Biochemist: A phenylalanine, the only one on the target's side of this site, lies against the first helix of a 66-residue minibinder. The target is an ADF-H domain-containing protein from Agaricomycotina.

Target sequence: MSRTVDIPQDVLDALKQFRFKNSKGTTAISVKIIKNSLTMAVDEEFEGQSIEEIAEELPENAPRYVLLSHELKHKDGRISYPLLLINWAPTTSPIELMTLHASSLSYFQQVSETAKVLEARDGAEGLTTEAVDEKLLSH

Starting binder: SERERERERELERELGGETFRERERRMQRREMAFLLRQIRRFMRAGDEESAAFARMVLRRLAEQMQ

Computed backbone of the complex, before any changes:
């Protein structure tokens, strides 16, 4: 393995199951780094919640990788469920944890098979439905 | 399914023709560059403990890349 932080098989399996689940509406799974073992672990799964509700449940002082399957309405009325990686990285997080998190972002993005990343550094204010929609519509 | 196909097309657009091996090497180089910047930042701030931690992480990455 050519990675600083390991992604254990149970996390890989959870991410795969998340991607292939045919949930209606917006769903998400968050993943954290455990500093002492240098491994990732599933933190929480979200279903039946808005982007804003999910943002309020994320930690104010710790980073997370959030894989989002978002129910997106297009201008022509079509509905799709694109994946978005939310880089939840509040500036108040402990420095060592932020260093590990930032150094492993590309690895997580590759494993989660996400095309786009939304940066969320200012807590819940930066993670809104509008911000998510704008990012996914490529405007 | 249609959602899986749409997600695959979006990912292909973002990859821009890069192979998996090329992407992996690029990601590893970015990780190393970031760690080097963090080490410099900690040293300038006099934060020896954080600098030592970041060096340990960088060493692990370099060993894994061999």
């Amino acid at each position: 393995m050519s990675r600083t932080v390991d992604i254990p098989q149970d996390v890989l399996d959870a991410l795969k199951q998340f991607r292939f689940k045919n949930s209606k509406g917006t769903t998400a799974i968050s993943v954290k780094i455990i500093k002492n073992s240098l491994t990732m672990a599933v933190d929480e799964e979200f279903e039946g919640q808005s982007i804003e509700e999910i943002a309020e449940e994320l930690p104010e002082n710790a980073p997370r990788y959030v894989l989002l399957s978002h129910e997106l309405k297009h201008k022509d009325g079509r509905i799709s469920y694109p994946l978005l990686l939310i880089n939840w990285a509040p500036t108040t997080s402990p420095i060592e944890l932020m260093t590990l998190h930032a150094s492993s972002l590309s690895y997580f993005q590759q494993v989660s098979e996400t095309a786009k990343v939304l940066e969320a550094r200012d807590g819940a204010e930066g993670l809104t439905t509008e911000a998510v929609d704008e990012k996914l519509l490529s405007h | 399914s249609e959602r899986e196909r749409e997600r695959e097309r979006e990912l292909e657009r973002e990859l821009g023709g890069e192979t998996f091996r090329e992407r992996e090497r690029r990601m590893q180089r970015r990780e190393m560059a970031f760690l080097l910047r963090q080490i410099r930042r900690f040293m300038r701030a006099g934060d020896e403990e954080s600098a030592a931690f970041a060096r340990m992480v960088l060493r692990r990455l370099a060993e894994q890349m061999q």

Structural biologist: Every structure and binding effect here is computed, not measured. Each variant is compared with the reference, the best design so far, which is initially the starting binder.

Biochemist: What does R3E/E14V do to the interaction?

Structural biologist: It is predicted to loosen it. In the reference, binder Arg3 lies against target Asn22 and Tyr81 and hydrogen-bonds to the Ser23 backbone, while binder Glu14 meets target Ala115. The variant cannot be placed reliably, so harm from the charge reversal is only a possibility.

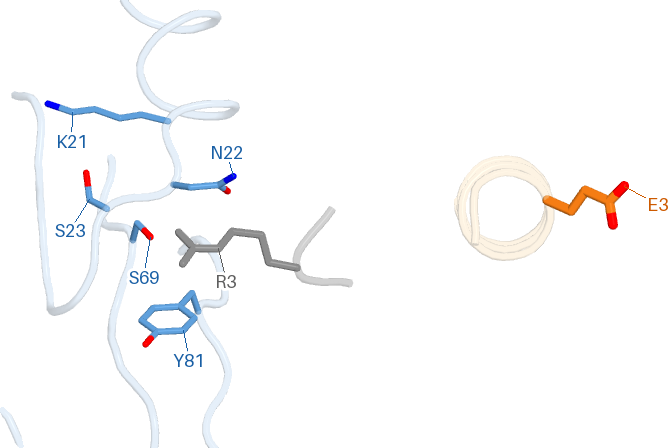
R3E overlaid on the reference pose near target Asn22, Ser23 and Tyr81, with the old side chain gray, the new one orange and target residues blue. Each close-up shows one of several predicted models, with close polar atoms joined by dashes; the description keeps to bonds found in a majority of the models.

Biochemist: In a word or two, what follows from F42V/F53S?

Structural biologist: Steep predicted decline. Binder Phe42, on helix 2, rests on target Ile95, and binder Phe53, on helix 3, covers target Glu96 and Leu100. No dependable pose emerges, but shrinking both rings probably uncovers this largely hydrophobic patch.

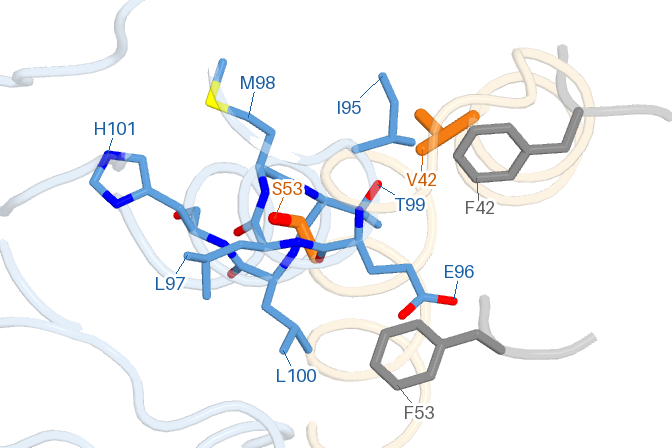
F42V/F53S overlaid on the reference pose beside target Ile95, Glu96 and Leu100.

Biochemist: Is binding worse or better with R3H/E31Q?

Structural biologist: Worse, by prediction. Histidine has less reach than binder Arg3 toward target Asn22 and Tyr81, and glutamine removes the charge of binder Glu31 beside target Ser103. With the new arrangement uncertain, neither can be singled out.

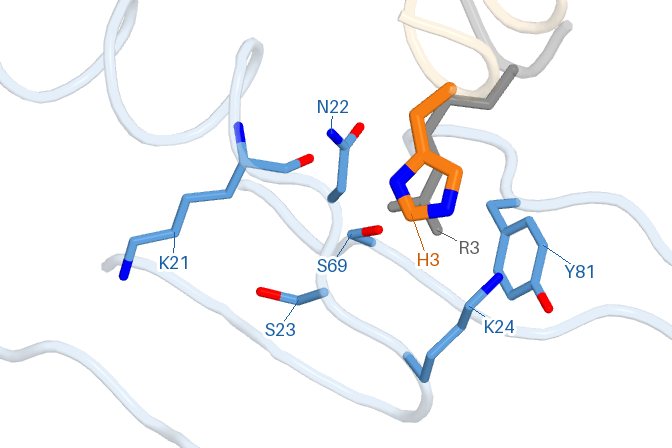
R3H near target Asn22, Ser23 and Tyr81.

Biochemist: Is complex formation favoured or disfavoured by E10D/Q28E?

Structural biologist: Neither; predicted binding is about the same, and the reference stays. The shorter binder Asp10 gives up a salt bridge to target Lys116, while binder position 28 remains peripheral. Binder Glu24 also loses its bridge to target Arg3, so both pairings look dispensable.

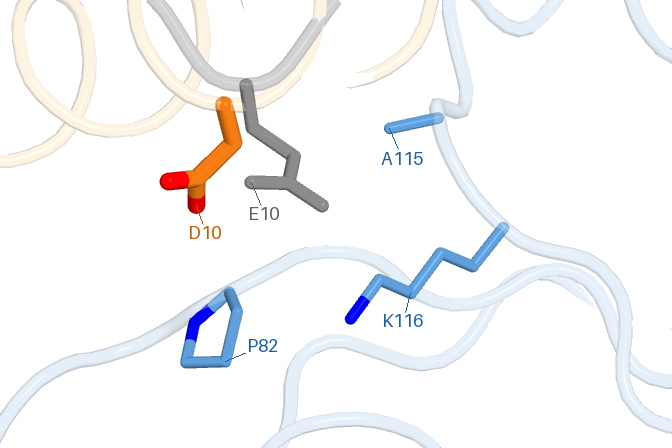
E10D beside target Pro82, Ala115 and Lys116.

Biochemist: What does E24D/F53N do to the interaction?

Structural biologist: It greatly loosens the modelled interaction. Binder Asp24 shortens the acid that pairs with target Arg3, and binder Asn53 offers a small polar amide where a ring covers target Leu100. Lost hydrophobic cover is plausible, though there is no trustworthy pose to confirm it.

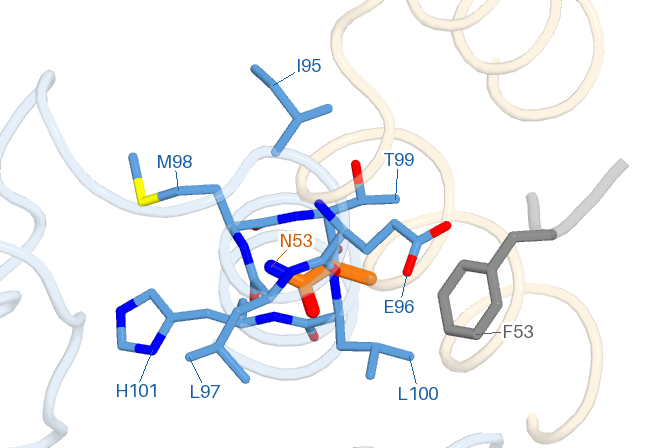
F53N overlaid on the reference pose near target Glu96 and Leu100.

Biochemist: Sum up the consequence of L11K/F53Y.

Structural biologist: A predicted decline. Binder Leu11 sits on target Ala115, where lysine brings charge to a nonpolar contact. Binder Tyr53 keeps its ring but adds a hydroxyl that may suit target Leu100 poorly. Either could matter, and the new geometry is unresolved.

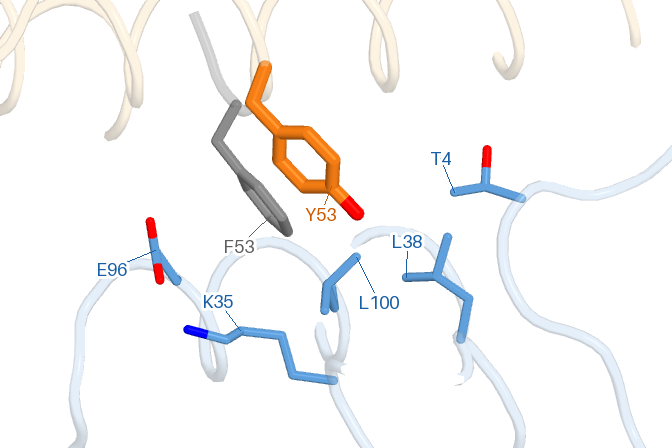
F53Y among target Lys35, Leu38, Glu96 and Leu100.

Biochemist: Is binding worse or better with E6R/R41M?

Structural biologist: It is computed to be worse. Binder Glu6 pairs with target Arg78, so arginine there could turn attraction into repulsion. Binder Arg41 has no consistent target partner, but with no reliable pose for the variant, its replacement cannot be excluded as a cause.

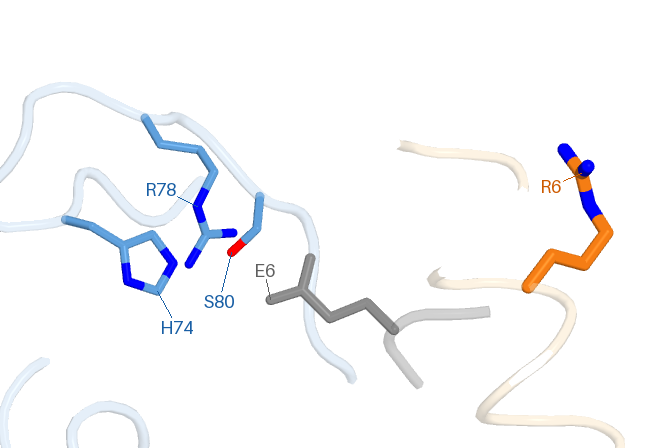
E6R overlaid on the reference pose near target His74, Arg78 and Ser80.

Biochemist: Is complex formation favoured or disfavoured by E24I/Q64N?

Structural biologist: Strongly favoured in the prediction, and this becomes the reference. Binder position 24 trades its salt bridge with target Arg3 for isoleucine packing against target Gln109 and Gln110. Binder Asn64 stays against target Arg3 and now hydrogen-bonds to Ser2. Covering the glutamines' methylene groups may help, as may that bond. Helix 1 adjusts too, bringing binder Arg3 and Arg7 against the site's phenylalanine, target Phe20.

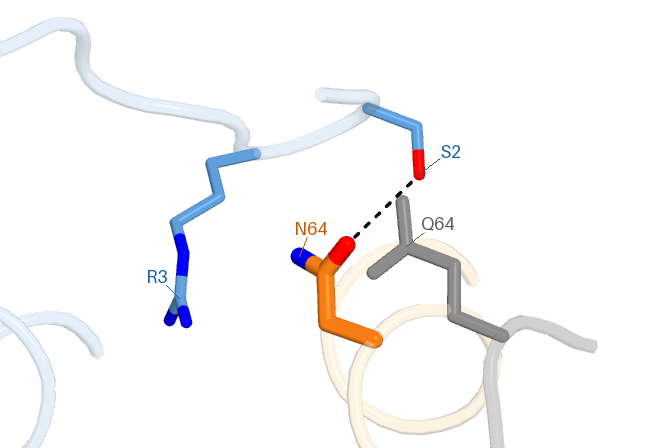
Q64N beside target Ser2 and Arg3, with the earlier binder overlaid on the new pose.

Biochemist: What does F20Y/E63F do to the interaction?

Structural biologist: It is predicted to loosen it sharply. Binder Phe20 lies against target Gln110 and Glu113; tyrosine gains a hydrogen bond to the Gln109 backbone but leaves Glu113. Binder position 63 only grazes the target either way. Elsewhere, binder Glu14 loses its bridge to target Lys116, and binder Arg3 its bond to target Asn22. Accommodating the hydroxyl may disturb the wider fit.

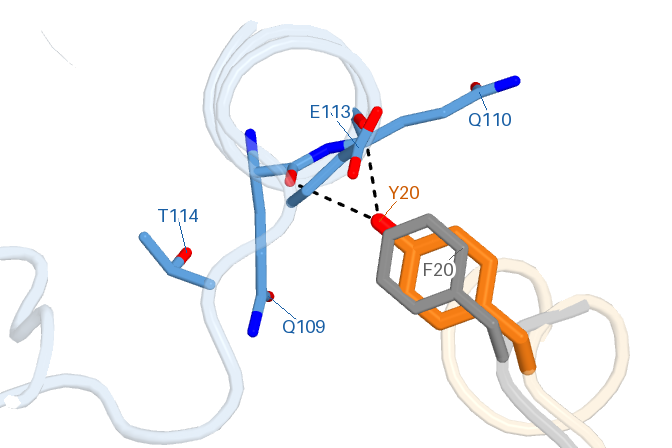
F20Y beside target Gln109, Gln110 and Glu113.

Biochemist: Give me the consequence of L11V/M27E.

Structural biologist: Improvement, as modelled, and both replacements enter the reference. Binder Val11 touches target Glu113 and Ala115 more lightly than leucine, and binder Glu27, like methionine, only brushes target Ser106 and Gln109. Those contacts explain little. A new salt bridge from binder Glu4 to target Arg19 suggests helix 1 settles differently.

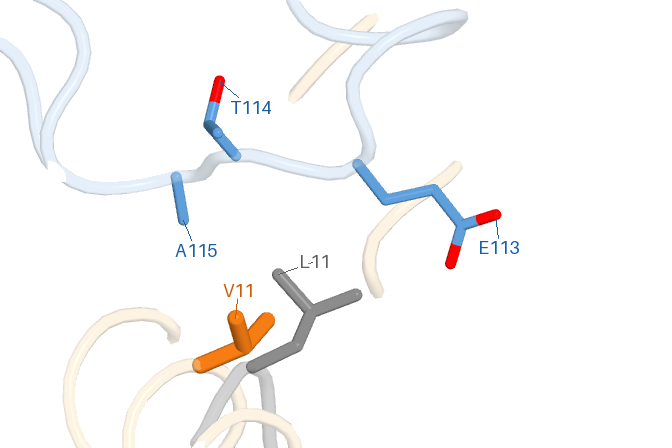
L11V beside target Glu113, Thr114 and Ala115.

Biochemist: Is binding worse or better with E27Q/L35Y?

Structural biologist: Far worse, by prediction. Binder Gln27 now reaches target Leu105 and Val117 and hydrogen-bonds to Glu119, while binder Tyr35 meets target Ala102 instead of Ser103. However, the binder shifts, and its Arg3 leaves target Asn22, Ser23 and Tyr81. The bulky ring may not fit the original seating.

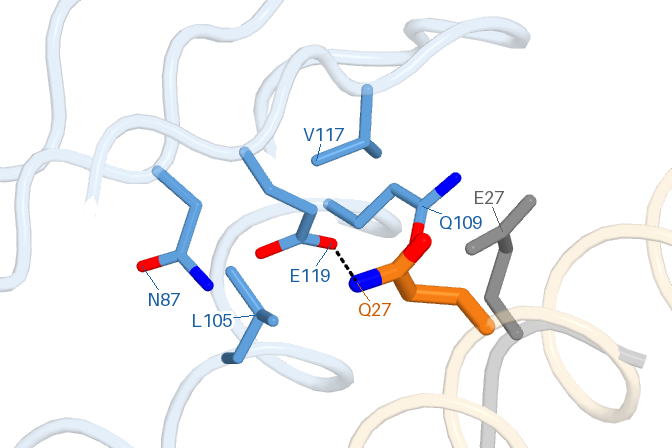
E27Q near target Leu105, Val117 and Glu119, with the earlier binder overlaid on the new pose.

Biochemist: Is complex formation favoured or disfavoured by I39L/A51S?

Structural biologist: Favoured in the calculation, making this the reference. Neither position holds a lasting target contact, before or after. Elsewhere, binder Phe20 gains target Ala115, binder Ile24 gains target Ser106, and binder Gln28 hydrogen-bonds to target Gln110, while helix 3 loses some packing. Any effect is presumably indirect, perhaps through how the binder's helices fit together.

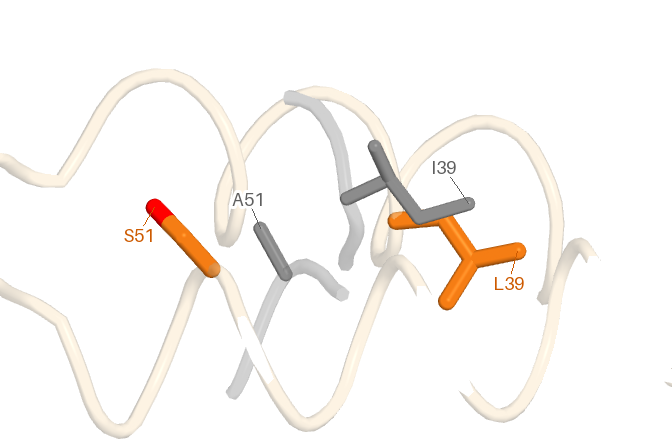
I39L/A51S, with the earlier binder overlaid on the new pose and no target residue near enough to draw.

Biochemist: What does E31D/M56R do to the interaction?

Structural biologist: Nothing notable; the predicted interaction holds, as does the reference. Binder Asp31 preserves glutamate's hydrogen bonding to target Ser106. Binder Arg56 keeps methionine's packing against target Asn36 and Leu38 and adds bonds to the Lys35 and Asn36 backbone, which may merely repay the cost of shedding water.

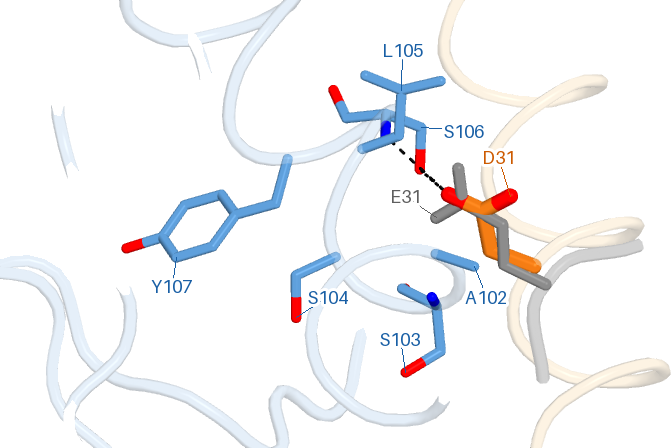
E31D beside target Ser103 and Ser106.

Biochemist: Briefly, what is the consequence of E14Q/F42K?

Structural biologist: A large predicted decline. Binder Gln14 lacks the charge to pair with target Lys116, and binder Lys42 puts a charge where phenylalanine covers target Ile95, Glu96 and Thr99. I suspect the lost nonpolar cover, but the replacements come together and yield no convincing pose.

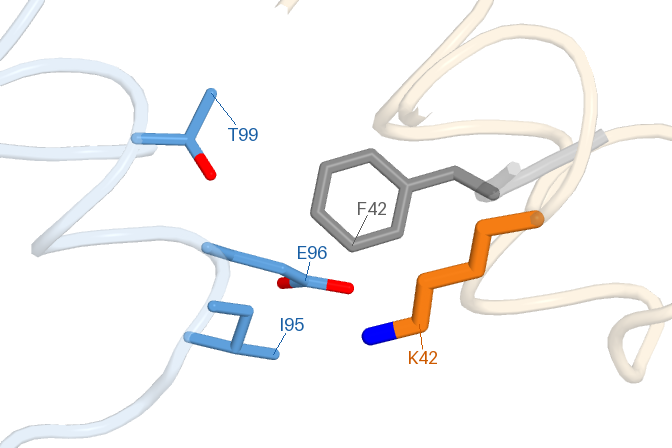
F42K overlaid on the reference pose beside target Ile95, Glu96 and Thr99.

Biochemist: Is binding worse or better with L35F/S50T?

Structural biologist: It is expected to be worse. Binder Phe35 retains leucine's contacts with target Thr4 and Ser103 and adds Thr99 and Leu100, while binder position 50 still only skims target Glu96. Binder Met56 loses target Asn36. Despite its extra contacts, the ring may crowd the interface.

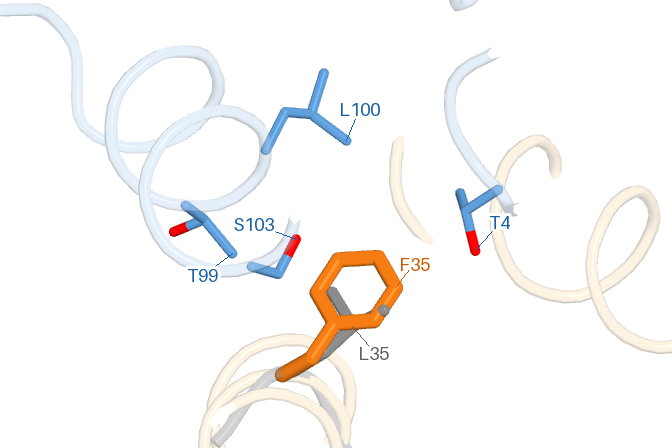
L35F among target Thr4, Thr99, Leu100 and Ser103.

Biochemist: Is complex formation favoured or disfavoured by R3H/E14I?

Structural biologist: Neither, as modelled, so the reference stands. Binder His3 lets go of target Asn22, Ser23 and Tyr81, and binder Ile14 of target Ala115 and Lys116. These contacts appear dispensable here, so the earlier losses involving these positions may reflect the particular substitution, its partner or the surrounding design.

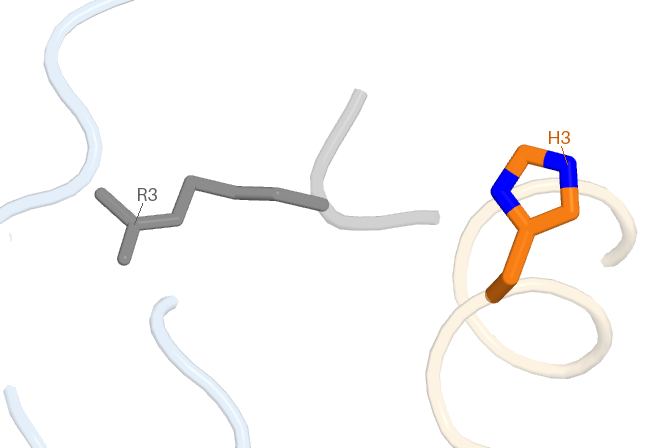
R3H, with the earlier binder overlaid on the new pose and no target residue near enough to draw.

Biochemist: What does E6I/F42L do to the interaction?

Structural biologist: Little; predicted binding holds, and the reference is kept. Binder Ile6 gives up the bridge to target Arg78, suggesting that losing it does not alone explain E6R/R41M. Binder Leu42 only grazes target Ile95, yet a fairly large nonpolar side chain seems to suffice there.

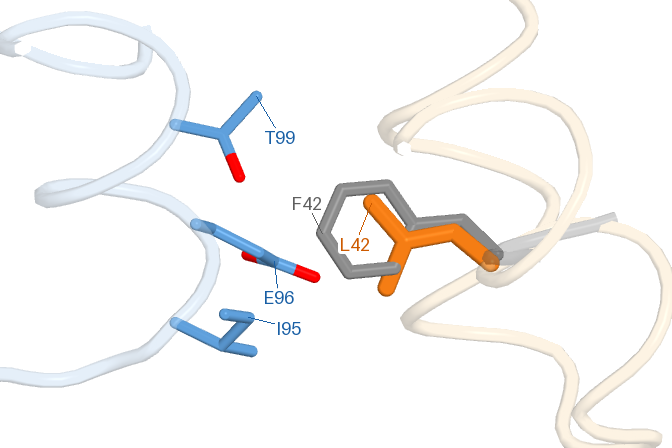
F42L beside target Ile95, Glu96 and Thr99.

Biochemist: What is the consequence of F34I/L35Q?

Structural biologist: None to speak of in the prediction, so neither replacement is kept. Binder Ile34 loses the ring's contacts with target Thr99 and Ala102. Binder Gln35 hydrogen-bonds to target Thr4 and Ser103, where leucine simply packs. A flexible amide suits those hydroxyls and may offset the loss.

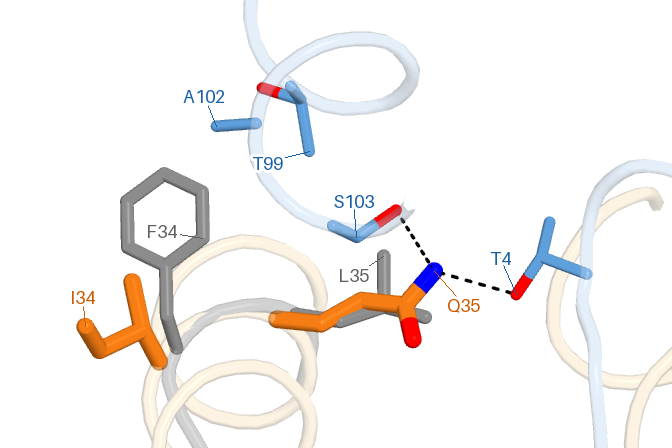
F34I/L35Q near target Thr4, Thr99, Ala102 and Ser103.

Biochemist: Which design ranks best overall?

Structural biologist: The one carrying L11V/E24I/M27E/I39L/A51S/Q64N. It is predicted to bind far better than the start, with a confidently modelled interface.

Its sequence: SEREREREREVERELGGETFRERIRREQRREMAFLLRQLRRFMRAGDEESSAFARMVLRRLAENMQ

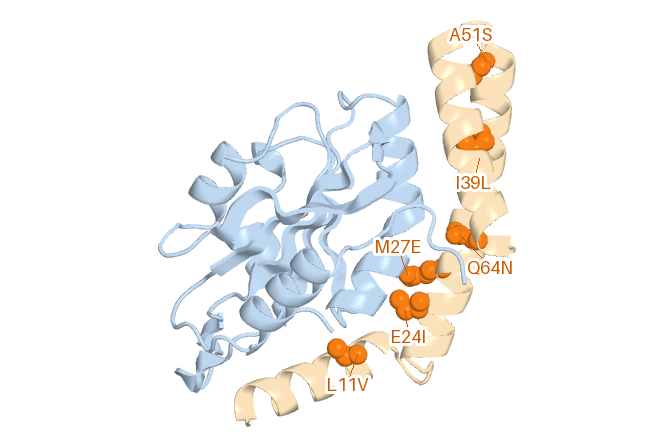
The whole final complex, with the target pale blue, the binder pale orange and side chains that differ from the start as orange spheres.

Biochemist: What does this target want from a binder?

Structural biologist: The predictions favour nonpolar cover over the target helix from Ile95 to Leu100, supplied by binder Phe53 and by phenylalanine or leucine at 42. They also favour binder Phe20 and Ile24 around target Gln110, with an acid at binder 31 bonding to target Ser106. Binder Arg7, Arg60 and Asn64 bond to the target backbone, though neither arginine is varied. The salt bridges from binder positions 6, 10 and 14 each look negotiable.

Because replacements come in pairs, all these assignments are inferences. With that caution, the predictions favour leucine or glutamine over an aromatic ring at binder 35, and avoiding small or polar side chains at 42 and 53, tyrosine at 20 or 53, and a positive charge facing target Arg78.